The target, an acyl-CoA thioester hydrolase from Deinococcus, poses a mixed chemical problem. The site combines a strand edge, whose backbone offers hydrogen bonds, with a helix face where nonpolar side chains lie among charged ones. A binder must cover this surface while compensating the polar groups it takes away from water.

Target sequence: MKLSIPDADTLWATLPAARRHEVVLMVGTEHLDELDHVNNTVYLVWCEAAARAHADRLRMGTEALRALGAVPVARQHVINYHRPALLGDRLRVRTALTVHAGVRSVRAYTIDRLNDGDPPEQGIRLAECQTEWVWVDPVSGRPRRTPVEVIRRFGFTVEGPGQEQG

Starting minibinder, 85 residues: DVFELFSNPEFIKEIKELARRDPEELLEFLKERLEEEVGLSEILRFDVDPYGGVSLTFRLDDGEEYTIYVYYSNGKYLVIVVKNN

Backbone model:
Amino acid sequence: MKLSIPDADTLWATLPAARRHEVVLMVGTEHLDELDHVNNTVYLVWCEAAARAHADRLRMGTEALRALGAVPVARQHVINYHRPALLGDRLRVRTALTVHAGVRSVRAYTIDRLNDGDPPEQGIRLAECQTEWVWVDPVSGRPRRTPVEVIRRFGFTVEGPGQEQG
Amino acid sequence: DVFELFSNPEFIKEIKELARRDPEELLEFLKERLEEEVGLSEILRFDVDPYGGVSLTFRLDDGEEYTIYVYYSNGKYLVIVVKNN
Repeated sequence: MKLSIPDADTLWATLPAARRHEVVLMVGTEHLDELDHVNNTVYLVWCEAAARAHADRLRMGTEALRALGAVPVARQHVINYHRPALLGDRLRVRTALTVHAGVRSVRAYTIDRLNDGDPPEQGIRLAECQTEWVWVDPVSGRPRRTPVEVIRRFGFTVEGPGQEQG
Repeated sequence: DVFELFSNPEFIKEIKELARRDPEELLEFLKERLEEEVGLSEILRFDVDPYGGVSLTFRLDDGEEYTIYVYYSNGKYLVIVVKNN
């Protein structure tokens, strides 16, 4: 993994705004398993929520992607768990698109607990995640090149004059 | 506030039942409760996502924006509320 989300808030703020997004969420009782622990799979749900919120802000949500004939499908998630999320924790989930290459995109995430009384920049790292996405035609399921409009909207440079319409 | 409203287990249970039964009824239920409890200014987006879930993005009178995601996976619904920054 070559790129990740920077730990320092000042470096985070220098990332292009279109490539990054941040949400806050709270851990509720429904996120717990029978041992009163947050289920490890719920961390992926939090990441997906942040990614969808990012796309929605840029008007590249599900309706827009279907209209373009391309949807992302997760090929691989890599998650490192450092500390458990607990009931009532207020979590900051940061996400950024770090790589785009043809039919593939890579998205990184950090999940930090925010503590009452601390400055917002002082979160405690609970987990970090990287997801590789493959763009596919939703009808055929075959990989396809990411639409030019998606590349541009998320702040990447479109290479050359080639046609990448889906 | 929005997080406090969505921390109520009975409210979450009703959301899940409406999401399963009728997403349009869920939308109307959420609008009414948000208007009553938190100062709803505008519904920005309501979608039934391709995985069978539901999302609602809204703005409050103070300009803050939230999205509610109702995810369906493995026969269960899970509700995630995010504040967009």

All structures and binding effects here are computed, not measured.

The binder's fourth strand runs along the target's strand edge, its third strand lies against the helix face, and its first helix reaches target V24, L25 and M26. Each step edits the running best, initially this starting binder, and is compared with it.

## Step 1: Y71->F

Binder Y71, on the third strand, contacts target V45, E48, A49 and R52 and hydrogen-bonds to the A49 backbone. Removing its hydroxyl is predicted to improve binding, and the edit is kept. F71 still covers target V45, E48 and A49, while binder I80 now also reaches A49. The hydroxyl's bond may not repay the cost of burying it.

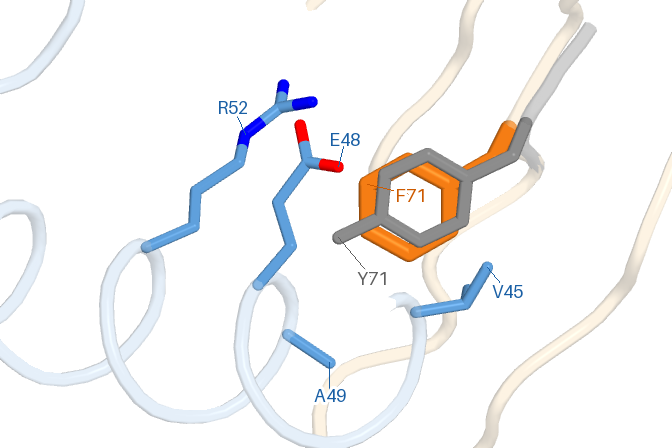
Y71->F beside target V45, E48, A49 and R52, with the old side chain gray, the new one orange and target residues blue. Only one of the repeated predictions is pictured each time, with dashes for its possible hydrogen bonds; the description keeps to bonds found in a majority of the models.

## Step 2: E4->D

Binder E4, in the first helix, has no stable target contact. Predicted affinity is essentially unchanged, so E4 stays. The shorter acid keeps the charge and likewise finds no partner.

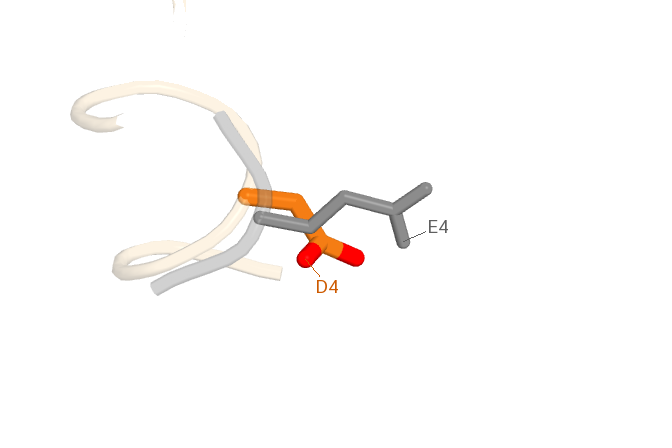
E4->D, with no target residue near enough to draw.

## Step 3: S55->G and N85->D

Binder S55, on the second strand, has no lasting target contact, while terminal N85 hydrogen-bonds to target E22. The pair is expected to reduce affinity and is dropped. D85 puts a negative charge near target E22, and binder L78 loses target H31 and V42. Repulsion is a plausible cause, though glycine may also loosen the sheet.

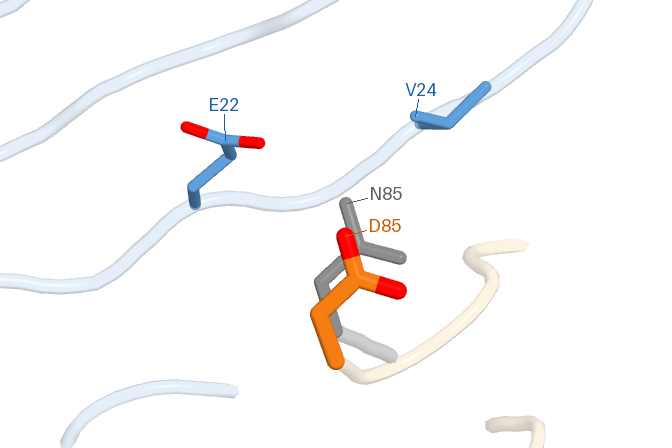
N85->D beside target E22 and V24.

## Step 4: V54->F

Binder V54, on the second strand, does not engage the target. Predicted binding is about the same, and the running best stands. The ring makes no steady contact either, so its extra surface probably goes unused.

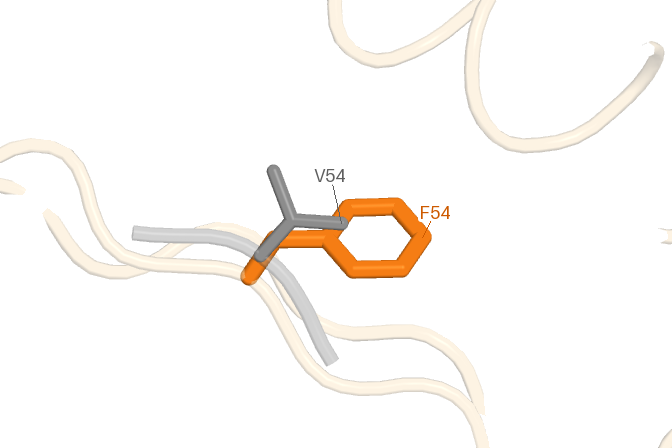
V54->F, with no target residue within drawing range.

## Step 5: V79->N and V82->T

On the binder's fourth strand, the V79 backbone hydrogen-bonds to target E30 and H31, and V82 rests against target V23 and L25. Predicted binding is far weaker, and both valines stay. The variant cannot be placed reliably on the target, so its contacts are unknown. Added polarity may disturb the strand or its nonpolar packing.

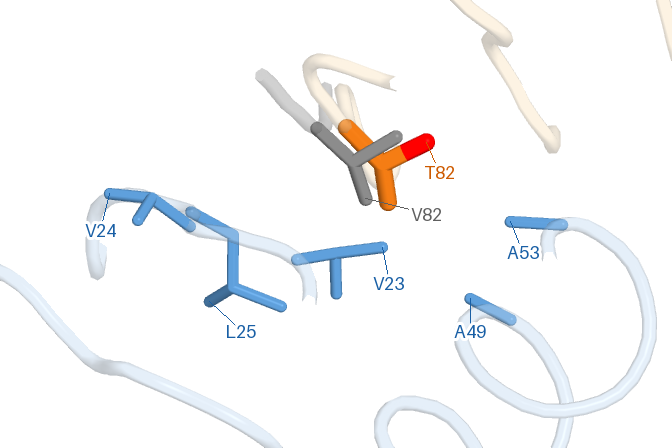
V82->T with target V23, V24, L25, A49 and A53.

## Step 6: F71->L and V81->I

Binder F71 covers target V45, E48 and A49, while binder V81, on the fourth strand, only grazes target V24, L25 and M26. The calculation shows no real preference, so neither edit is kept. L71 holds the same partners and adds target R52, I81 remains marginal, and binder L78 loses target H31. Position 71 apparently does not require a ring.

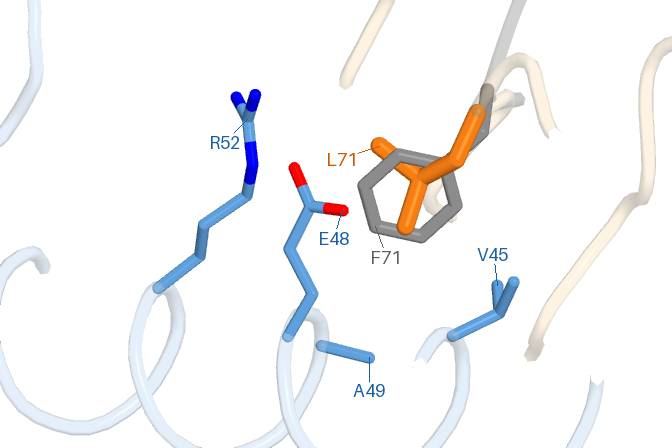
F71->L against target V45, E48, A49 and R52.

## Step 7: P9->E and V82->Q

Binder P9, in the second helix, brushes target T29, and binder V82 sits on target V23 and L25. Predicted affinity is much lower, and the pair is discarded. E9 now leans on target T29, but Q82 retains only target V23, and binder I12 loses target E30. A polar amide probably suits this nonpolar patch poorly, although replacing the proline may contribute.

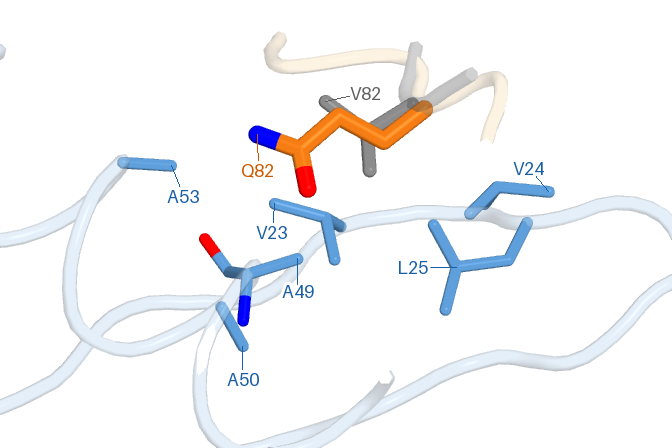
V82->Q among target V23, V24, L25, A49, A50 and A53.

## Step 8: F3->N

Binder F3, in the first helix, spans target V24, L25 and M26. This single edit is predicted to impair binding severely and is rejected. N3 reaches only target M26, and binder V82 loses target L25. A new salt bridge from binder R45 to target D56 does not compensate, suggesting that nonpolar coverage of the strand matters more.

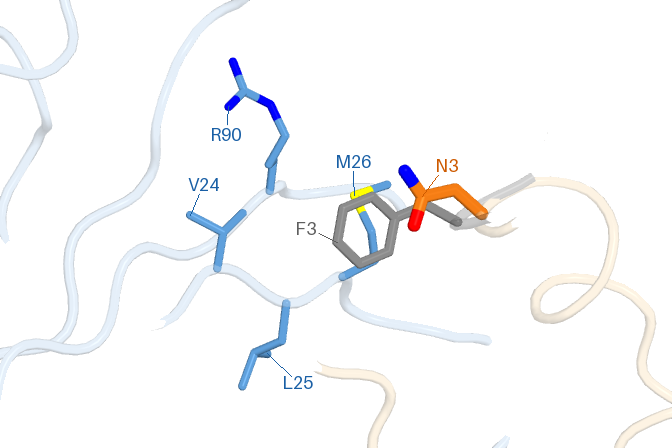
F3->N near target V24, L25, M26 and R90.

## Step 9: F3->L and K83->L

Binder F3 covers target V24 through M26, and binder K83, on the fourth strand, pairs backbone to backbone with target V24. The combination is strongly disfavored by the calculation and is set aside. L83 keeps the backbone bond, but L3 touches only target M26. Binder I80 loses target W46, and binder V82 loses target L25. The interface seems to shift, and neither edit can be blamed alone.

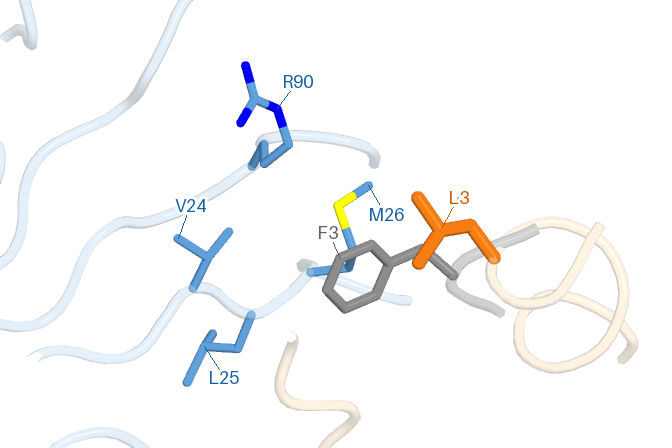
F3->L near target V24, L25, M26 and R90.

## Step 10: Y69->H and F71->M

Binder Y69, on the third strand, contacts target A49, R52 and A53, hydrogen-bonding to target D56 and the A53 backbone. Its neighbor F71 covers target V45, E48 and A49. The edits are expected to reduce affinity greatly and are not kept. M71 preserves its partners, whereas H69 loses target A53 and both hydrogen bonds. A smaller, more polar ring may cover the helix less well, and methionine's flexibility could add a cost.

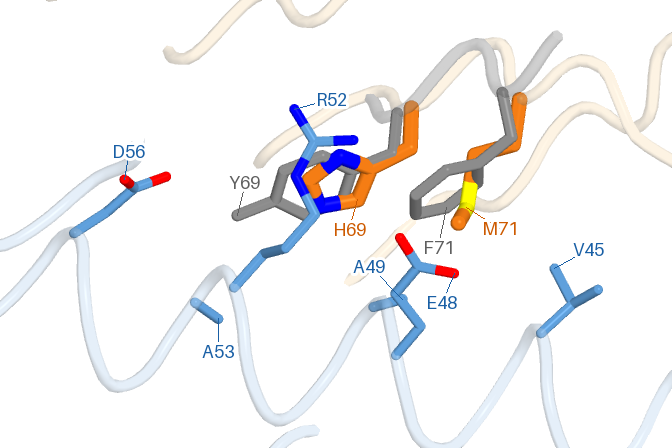
Y69->H and F71->M along target V45, E48, A49, R52, A53 and D56.

## Step 11: F71->Y and L78->F

Binder F71 lies on target V45, E48 and A49, and binder L78, on the fourth strand, nestles among target E30, H31, V42 and V45. Predicted binding is much weaker, leaving the running best unchanged. Both new rings contact only target V45, with Y71 bonding to its backbone, and binder I80 loses target W46. Undoing step 1 probably explains part of the loss, and poor seating of F78 may add to it.

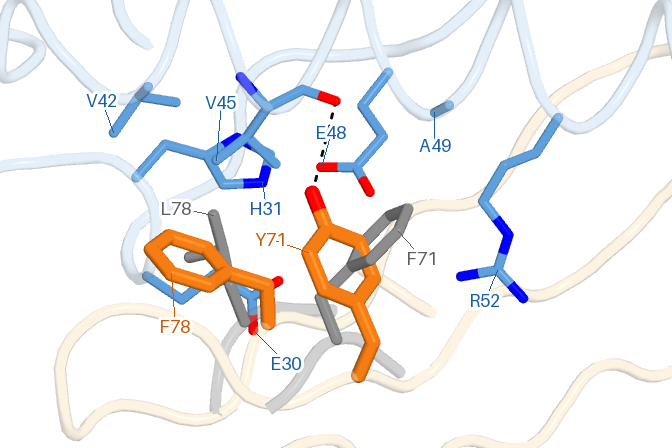
F71->Y and L78->F with target E30, H31, V42, V45, E48, A49 and R52.

## Step 12: D1->Q and L78->H

The binder's terminal D1 has no steady partner, while its L78 touches target E30, H31, V42 and V45. Predicted affinity is lower, and both edits are dropped. Q1 stays unengaged, H78 keeps only target V45, and binder V79 loses its backbone bond to target H31. Histidine may be too polar to settle here.

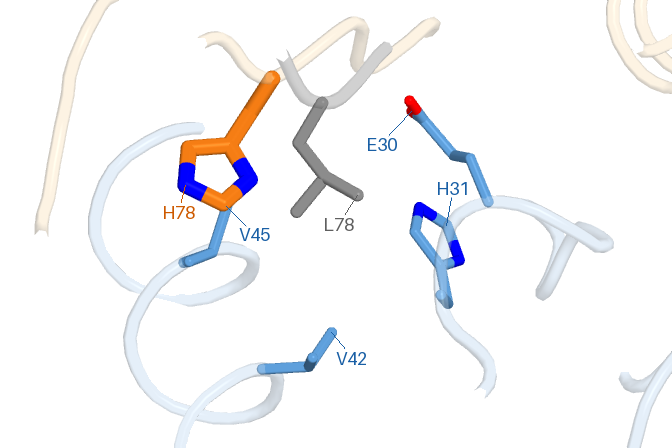
L78->H beside target E30, H31, V42 and V45.

## Step 13: S7->L and I80->V

Binder S7, in the first helix, makes no consistent contact, while binder I80, on the fourth strand, touches target H31, V45, W46 and A49. The pair is expected to enhance affinity and joins the running best. L7 reaches target M26, and V80 trades target H31 and V45 for L25. The gain could come from new nonpolar contact, an easier fit of the strand, or both.

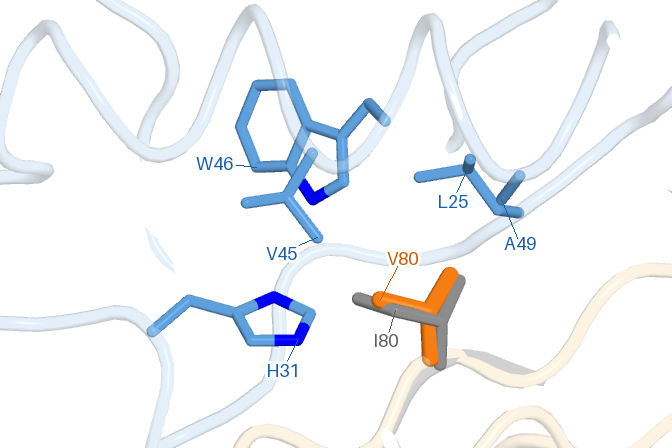
I80->V among target L25, H31, V45, W46 and A49.

## Step 14: P9->T and L78->W

Binder P9 skims target T29, and binder L78 now contacts target E30, H31 and V45. Predicted affinity hardly moves, so neither edit is adopted. T9 stays peripheral, while W78 keeps leucine's partners and adds target V42. Elsewhere, binder Y51 and S73 gain hydrogen bonds to target R66 and E48, respectively, but binder V80 loses target W46. Gains and losses may cancel, and bulk alone seems not to explain the earlier results at position 78.

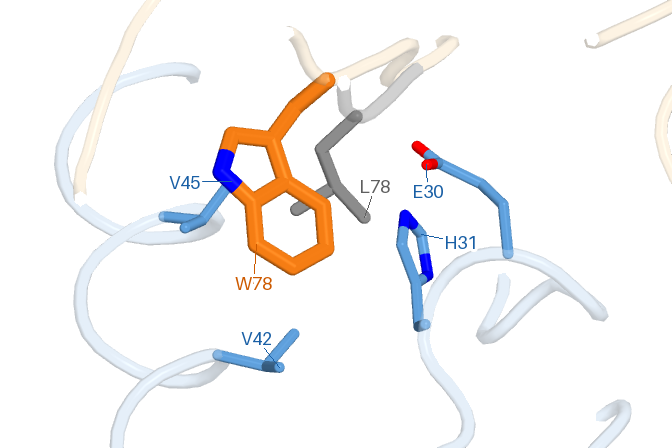
L78->W beside target E30, H31, V42 and V45.

## Step 15: F3->L and Y69->F

Binder F3 now touches target V24, L25, M26 and R90. Binder Y69 covers target A49, R52 and A53 and hydrogen-bonds to target D56 and the A53 backbone. The pair is favored by the calculation and is kept. F69 retains the packing without those bonds, echoing step 1. L3 holds target V24, L25 and M26, and binder N84 gains a hydrogen bond to target H21. The contrast with step 9 suggests that leucine's fit depends on the surrounding binder residues, though neither edit is tested alone.

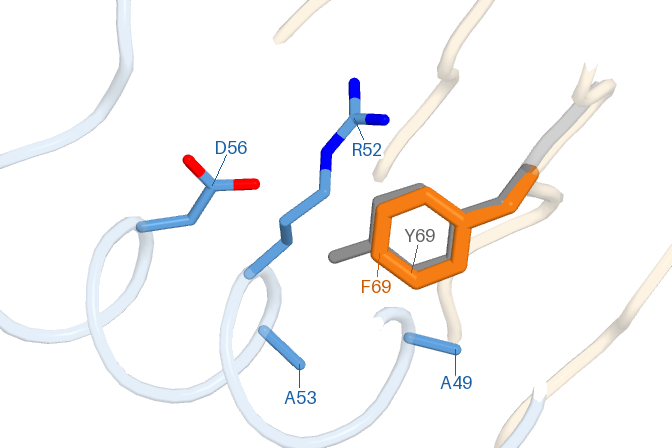
Y69->F against target A49, R52, A53 and D56.

## What the target wants

The overall best design carries F3->L, S7->L, Y69->F, Y71->F and I80->V. Its interface is modelled with confidence, and its predicted binding is far stronger than that of the starting design.

Final sequence: DVLELFLNPEFIKEIKELARRDPEELLEFLKERLEEEVGLSEILRFDVDPYGGVSLTFRLDDGEEYTIFVFYSNGKYLVVVVKNN

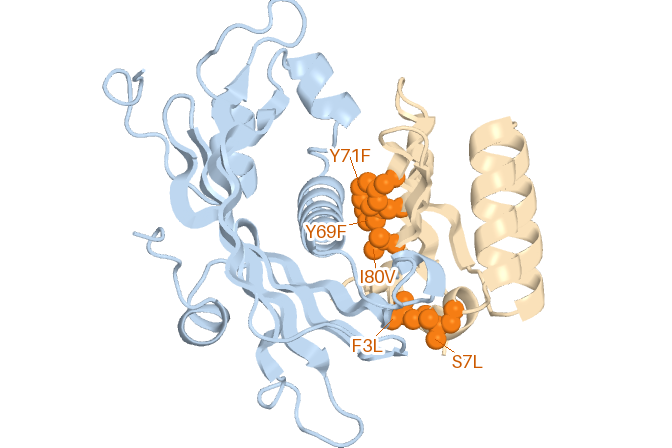
The final complex, with the target pale blue, the binder pale orange and side chains that differ from the start as orange spheres.

The predictions favor a binder strand secured by backbone hydrogen bonds, from binder V79 to target E30 and H31, and from binder K83 and N85 to target V24 and E22. Along it, they favor nonpolar side chains: leucine at 78, with tryptophan apparently tolerated, and valine at 80 and 82. Phenylalanines at binder 69 and 71 cover the helix around target A49 without needing hydroxyls, while leucines at binder 3 and 7 cover the region around target M26. Salt bridges complete the modelled interface, joining binder K16 to target E30 and binder D1 and E4 to target R90.

The predictions argue against asparagine at binder position 3. Less directly, because the evidence comes from paired edits, they disfavor polar side chains at 82, histidine at 69 or 78, phenylalanine at 78, and an acid at 85 beside target E22.